Nanobody variants against CutA1

The target is the CutA1 divalent ion tolerance protein from Desulfovibrionaceae.

Target sequence: MSVTLVYITAGDAQEAREIGAELVMRHLAACVNIFDKMESMYWWEGEIKTASEVVLIAKTSPELVGKLTEAVKNLHSYDCPCVVALESKEGNEEFFKWVHSHTS

Starting nanobody, numbered sequentially rather than by an antibody scheme: EVQLLESGGGEVQPGGSLRLSCAASGFPLQFFIMSWYRQAPGKQREWVSTITSGGDTEYAESVKGRFTISRDNAKNTLYLQMSSLRAEDTAVYYCARRGYIRKNGVLYKYLVWGQGTLVTVKP

Structure prediction before any mutation:
Amino acid sequence: MSVTLVYITAGDAQEAREIGAELVMRHLAACVNIFDKMESMYWWEGEIKTASEVVLIAKTSPELVGKLTEAVKNLHSYDCPCVVALESKEGNEEFFKWVHSHTS
Amino acid sequence: EVQLLESGGGEVQPGGSLRLSCAASGFPLQFFIMSWYRQAPGKQREWVSTITSGGDTEYAESVKGRFTISRDNAKNTLYLQMSSLRAEDTAVYYCARRGYIRKNGVLYKYLVWGQGTLVTVKP
């Protein structure tokens, strides 16, 4: 039994809060952490650009990553949002059980 | 299921005050953009006010300084405090939750509506 962390970026805190609430409400994530003040740096049209963004980390069951990803894509203002899954190997098994119980 | 139920409408004299309530169920309203709209007889529904999850507020020019949007997160309820009411404020007032959905690569804005509450400002 493992838990998947899903790293998501959002354009602002309002978007992050709405996405996070929807994922939890739909049982696609057991919980979401929201990190408000993040700076992005990236190439765009031949220049390095910066932006202020927000990070979400969702905790979910591995089998739900596909559904979670589709939900984020449908809720997100970006055409190509950052949604990246990170598998866990080990951790607190009580927490892992809690995540599975809220994502089934 | 997501539901919005408005209340607090009624008849009032010009210059009077009313507070409208919108009880939300099925979702925690504090995390969504919430708005009030109104529709006068024979007219299109028009935007009145919006509150964001962070508490930022915005108002239509016609109501600035007279109306205040607020919420009580513990009661899961949105409010519109109306003061200095005028005849032109007569309308059915609607609570709305804003959301977005992407379909075929296009981002659509959508609203979940309440049933409305009638405010009548006597001539």

All structures and binding outcomes here are computational predictions, and none has been measured.

1. G54D, in CDR2, appears to raise predicted affinity over the starting nanobody. Gly54 only grazes the target's Gln14 and Arg17, whereas aspartate forms a salt bridge with Arg17. Giving that helical arginine a charged partner probably accounts for the gain. This candidate becomes the working design.

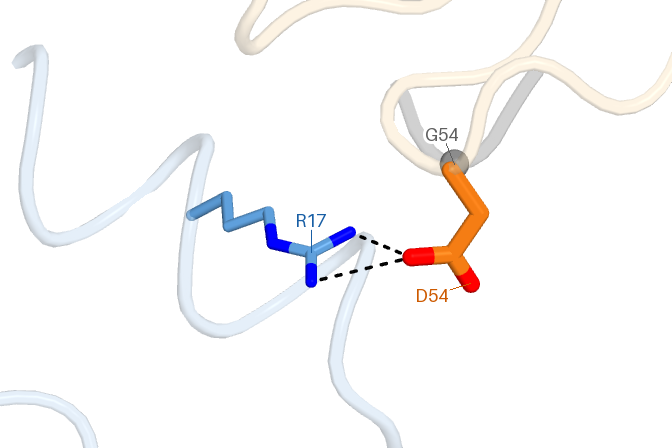
G54D beside target Arg17, with the old residue in gray, the new side chain in orange and target residues in blue. Here and below, any dashes link polar atoms that lie close in one sampled model; only those that persist from model to model count as bonds in the text.

2. For F27I, in CDR1, the prediction is weaker binding than the working design. Phe27 rests against the target's Met25, and with isoleucine the complex cannot be placed reliably. A shorter, branched side chain may cover the methionine less well than a ring, and Phe27 stays.

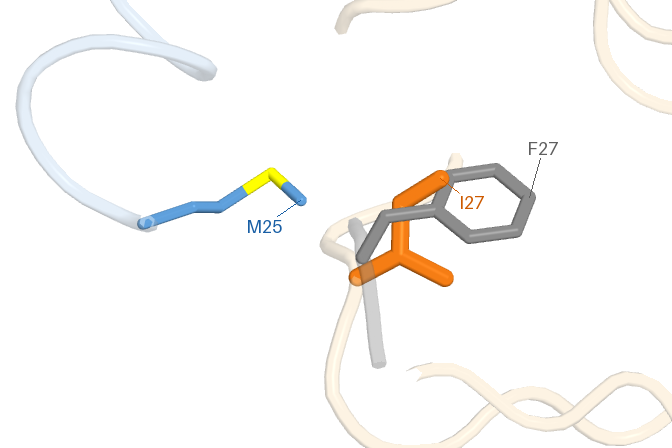
F27I next to target Met25.

3. Against the working design, the L107T candidate is predicted to be the weaker binder. Leu107 in CDR3 lies against Ser77 in a target loop, while threonine makes no lasting contact. The binder's Arg102 picks up packing on Ser77, but apparently this does not make up for the smaller, more polar residue at 107.

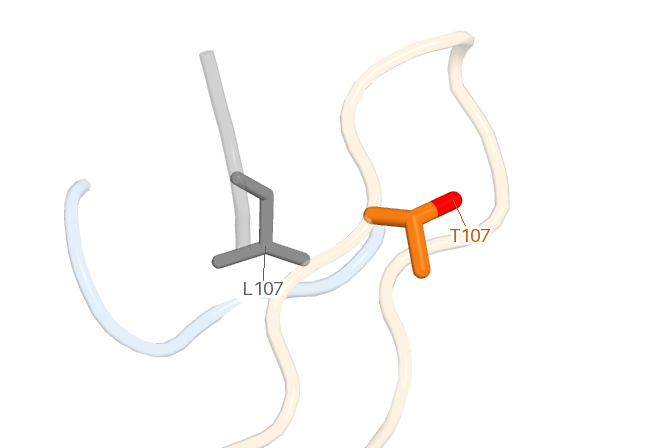
L107T, with the previous binder superimposed on the new pose.

4. D54A+K103E seems to leave predicted affinity much lower. The first change removes the carboxylate that pairs with target Arg17, and the second reverses a CDR3 charge that has no consistent partner on the target. No dependable pose emerges. The lost salt bridge is a natural suspect, but this candidate cannot separate the two changes, and neither is kept.

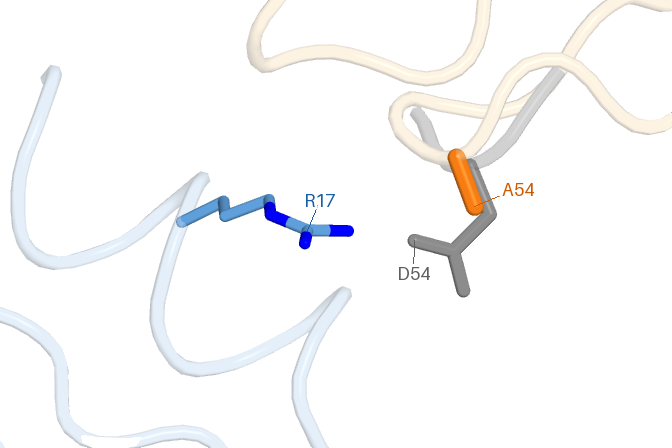
The D54A change near target Arg17.

5. With F32H, modelled binding is greatly weakened. Phe32 in CDR1 lies across the target's Glu18, Ala21, Glu22 and Met25, about two turns of helix, and the histidine variant has no well-defined binding mode. Histidine is also a flat ring, so I infer that this site favors the size and hydrophobicity of phenylalanine.

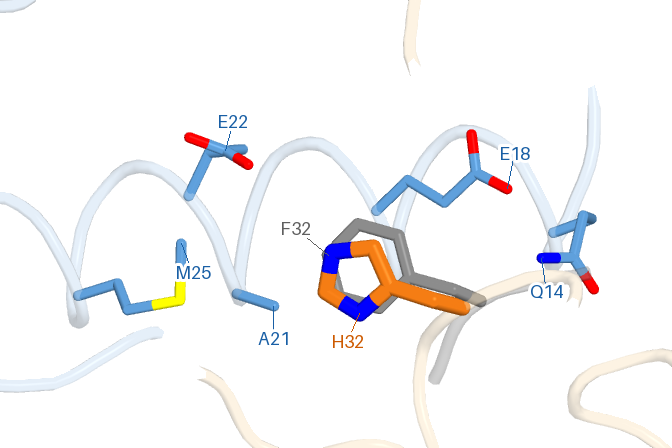
F32H among target Gln14, Glu18, Ala21, Glu22 and Met25.

6. Next to the working design, F31N is expected to be a far weaker binder. Phe31 in CDR1 covers the target's Arg17 and Ala21, and its backbone hydrogen-bonds to Gln14. With asparagine the placement is uncertain. A small amide is presumably a poor match for the alanine methyl and the arginine's aliphatic stem.

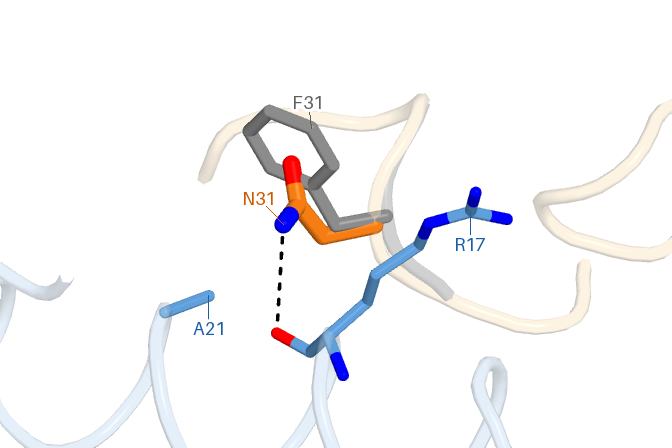
F31N beside target Arg17 and Ala21.

7. It would seem that T52N+Y100R leaves predicted affinity higher. Position 52 in CDR2 only brushes target Gln14, before and after. In CDR3, Tyr100 hardly reaches target Leu75, but arginine lies against Glu15, Glu18 and Leu75, forms salt bridges with both glutamates and hydrogen-bonds to the Leu75 backbone. The binder's Arg98 also gains a salt bridge to Glu18, while its Ile33 loses a backbone hydrogen bond to that residue. A positive charge in this acidic patch is the likeliest explanation, though neither change is made alone. Both enter the working design.

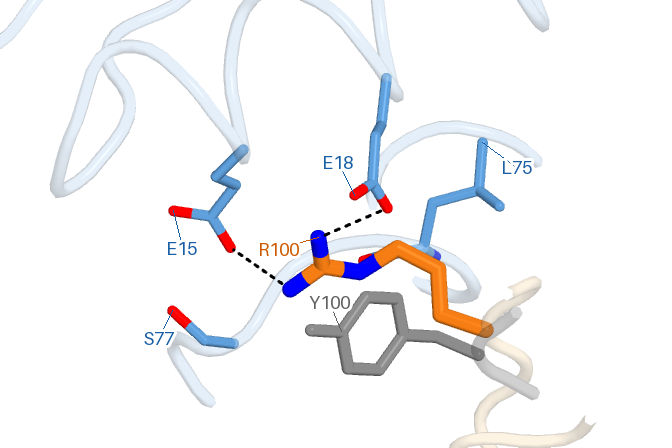
Y100R with target Glu15, Glu18, Leu75 and Ser77.

8. For L107F, the computed call is improved binding. In the working design Leu107 sits against both His76 and Ser77 of the target loop, and phenylalanine has the same partners. The contacts alone therefore do not explain the gain, although a broad ring may cover the loop more fully. Phe107 is carried forward.

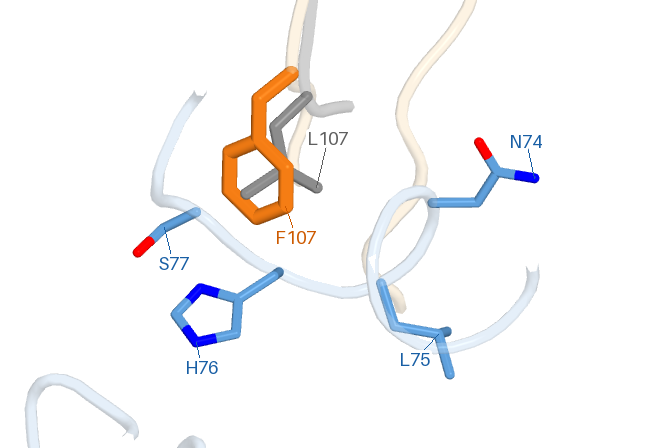
L107F alongside target Asn74, Leu75, His76 and Ser77.

9. Compared with the working design, F32S is predicted to bind far more weakly. Phe32 at this stage covers target Glu18, Ala21 and Met25, and the serine variant yields no trustworthy pose. Like the histidine result, this suggests that the helix face needs a large nonpolar partner.

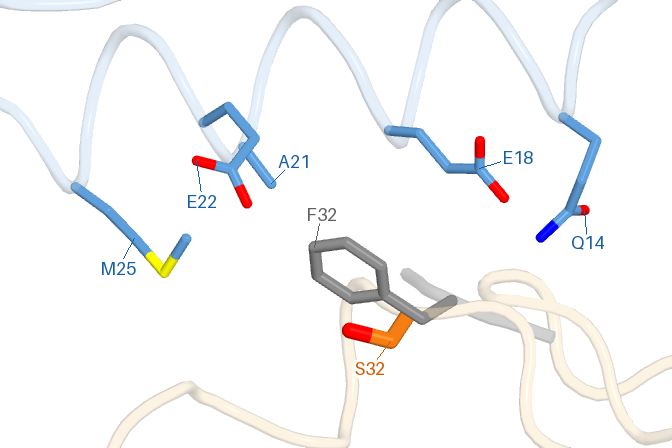
F32S facing target Gln14, Glu18, Ala21, Glu22 and Met25.

10. I33P, in CDR1, appears to lower predicted affinity sharply. Ile33 touches target Gln14, and proline touches both Gln14 and Glu18, but the salt bridge from the binder's Asp54 to target Arg17 disappears. Proline restricts the backbone and lacks an amide hydrogen, so it may distort this segment and disturb the neighboring CDR2.

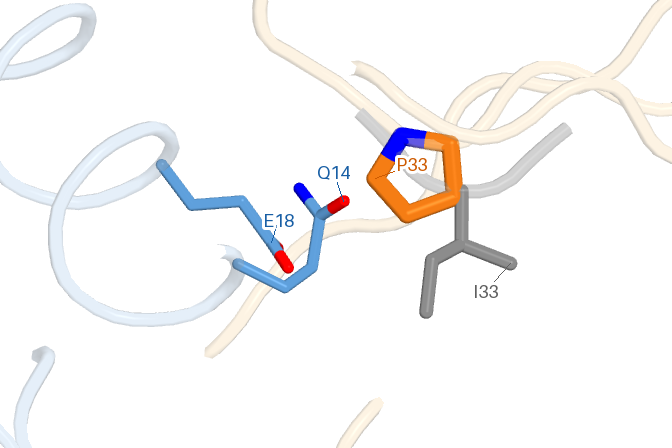
I33P near target Gln14 and Glu18.

11. The prediction for F31W+R98K is much weaker binding. Tryptophan preserves the contacts of Phe31 and also reaches the target's Ile34, while the binder's Ser53 gains packing against Arg17. In CDR3, Arg98 by now only skims target Gln14 and Glu18, and lysine skims just Glu18. These contacts do not account for so large a loss, and I cannot assign it to either change.

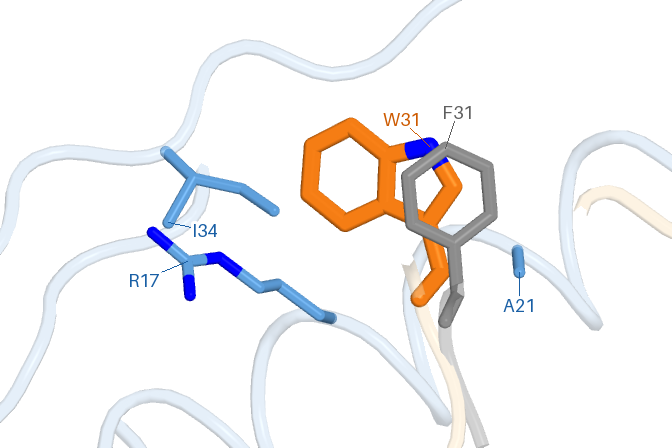
F31W with target Arg17, Ala21 and Ile34.

12. Set against the working design, F107R is by far the weaker binder in the model. Arginine gives up the ring's packing on target His76 and Ser77 and finds no stable partner. The binder's Arg100 also loses its salt bridge to Glu18 and both interactions with Leu75. New hydrogen bonds, from the binder's Ile33 backbone to Glu18 and its Asn104 to Asp79, seem not to compensate. The ring may help hold Arg100 in position.

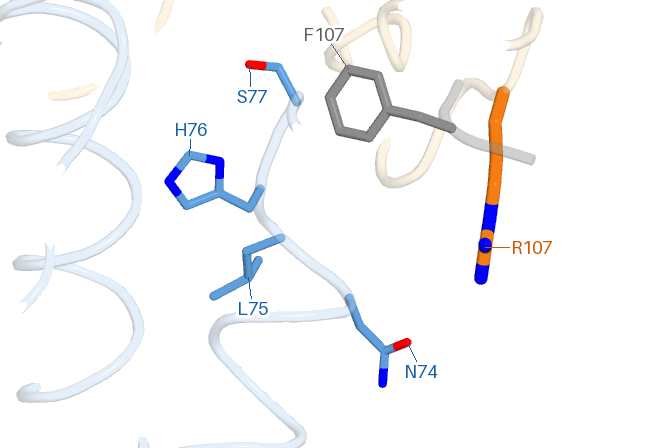
F107R beside target Asn74, Leu75, His76 and Ser77.

13. R100K seems to leave computed affinity far lower. Lysine keeps the charge but loses the salt bridges to target Glu15 and Glu18 and the hydrogen bond to Leu75, which it scarcely touches. The longer arginine, with several donors on its flat guanidinium, can probably span helix and backbone carbonyl in a way a single amino group cannot.

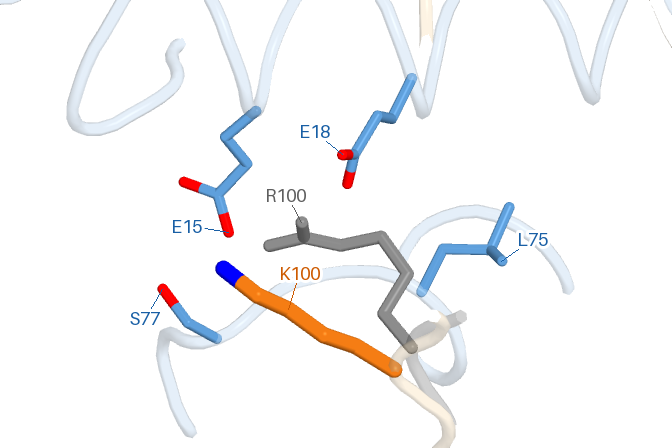
R100K among target Glu15, Glu18, Leu75 and Ser77.

14. With F31T, predicted binding falls steeply. The ring that covers target Arg17 and Ala21 is gone, and the model cannot settle on a pose. Threonine thus behaves like asparagine, which suggests that a small polar side chain offers too little packing surface here.

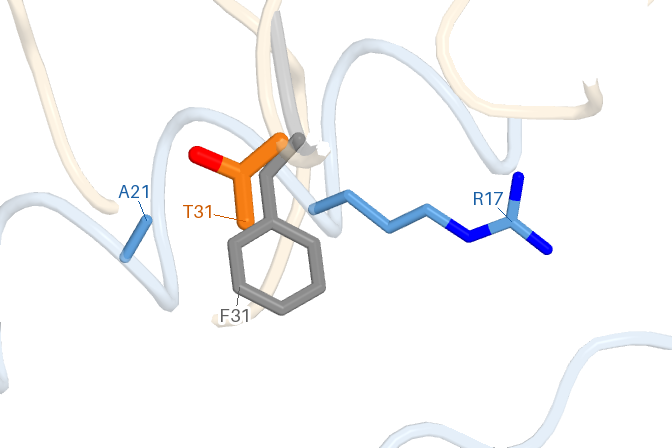
F31T superimposed on the earlier design's pose, with target Arg17 and Ala21.

15. Versus the working design, I33L is predicted to be about as good a binder. Leucine trades packing on target Gln14 for a hydrogen bond from its own backbone to Glu18, and the two may roughly cancel. Unlike proline, it retains an ordinary backbone amide. With no clear gain, Ile33 stays.

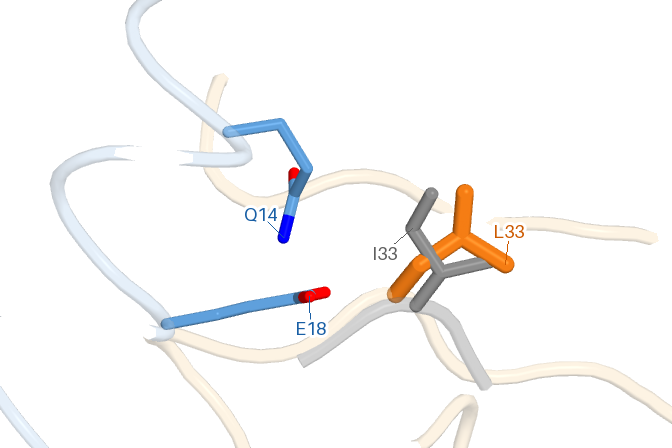
I33L next to target Gln14 and Glu18.

16. S53E, in CDR2, appears to leave modelled affinity much lower. Ser53 hydrogen-bonds to target Gln14 and Arg17 through its hydroxyl, and to Gln14 through its backbone. Glutamate gives no reliable pose, even though its charge ought to suit Arg17. It may be too long for the space, or be repelled by the binder's adjacent Asp54.

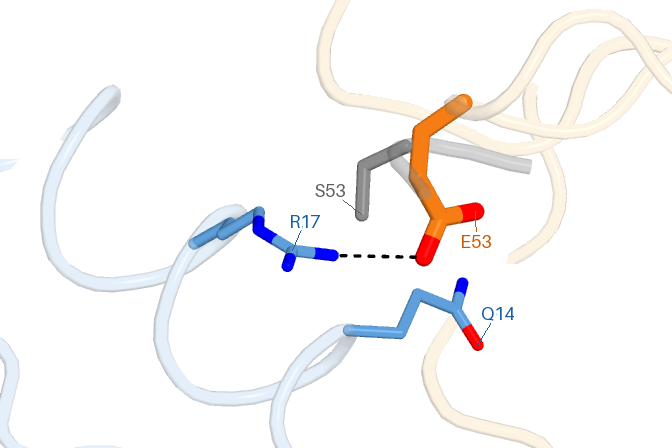
S53E beside target Gln14 and Arg17.

17. For I33V+S53R, the computed result is greatly weakened binding. Valine trims a side chain that rests on target Gln14, arginine replaces the hydroxyl bonded to Gln14 and Arg17, and the pose becomes uncertain. I suspect the bulky positive residue so near Arg17, but the valine could contribute too.

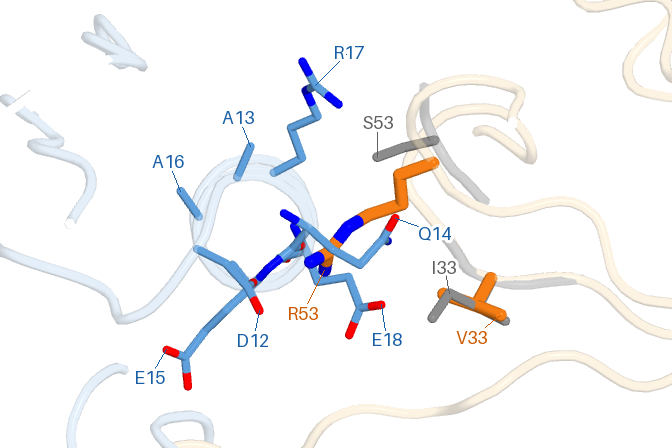
I33V+S53R overlaid on the earlier design's pose, with target residues Asp12 through Glu18.

18. The S53G candidate is expected to bind about as well as the working design. Glycine loses the side-chain hydrogen bonds to target Gln14 and Arg17 but keeps the backbone bond to Gln14. Taken with the glutamate and arginine candidates, this suggests that small size matters more here than the hydroxyl. Ser53 is retained.

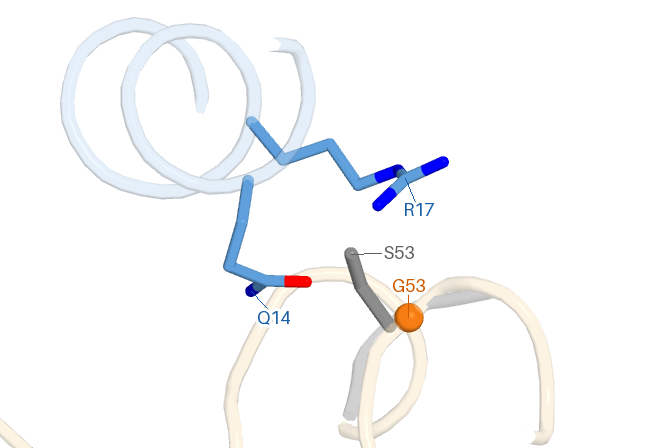
S53G near target Gln14 and Arg17.

19. D54A on its own seems to leave predicted affinity far lower. The salt bridge to target Arg17 goes, alanine holds no contact in its place, and the nanobody shifts on the target. This change could therefore explain candidate 4 without K103E, and it supports the view that Asp54 helps anchor the pose.

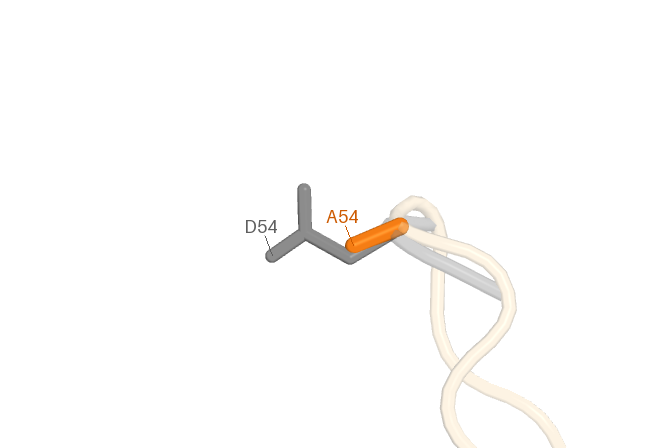
D54A, with the previous binder overlaid on the new pose.

The best design of the series is G54D+T52N+Y100R+L107F. It is predicted to bind far better than the starting nanobody, with moderate confidence in the modelled interface.

Final sequence: EVQLLESGGGEVQPGGSLRLSCAASGFPLQFFIMSWYRQAPGKQREWVSTINSDGDTEYAESVKGRFTISRDNAKNTLYLQMSSLRAEDTAVYYCARRGRIRKNGVFYKYLVWGQGTLVTVKP

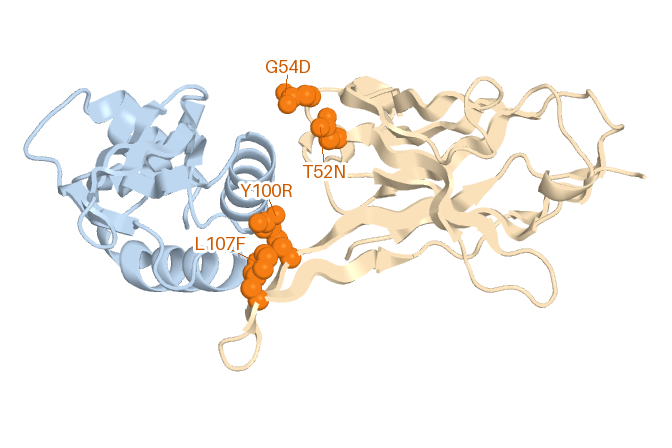
The final complex, with the target in pale blue, the binder in pale orange and side chains that differ from the start as orange spheres.

The predictions favor a binder that holds both the target helix from Gln14 to Met25 and the helix end and loop from Lys73 to Asp79. Along the helix they favor phenylalanine at binder positions 27, 31 and 32, covering target Arg17, Ala21 and Met25, with Pro28 also against Met25. Charges are best matched locally: aspartate at 54 for target Arg17, and arginine, rather than lysine, at 100 for Glu15, Glu18 and the Leu75 backbone. On the loop, position 107 does best with an aromatic ring against His76 and Ser77. The binder's Arg102 bonds to the backbone of that stretch and pairs with Asp79, although no candidate tests its importance.

The predictions argue against smaller or polar replacements for the CDR1 phenylalanines, alanine at 54, and threonine or arginine at 107. Tryptophan at 31 appears only in an unfavorable pair, so its own effect is unresolved. Position 33 accepts isoleucine or leucine but not proline, and position 53 is best kept small, as serine or glycine, with long charged side chains avoided.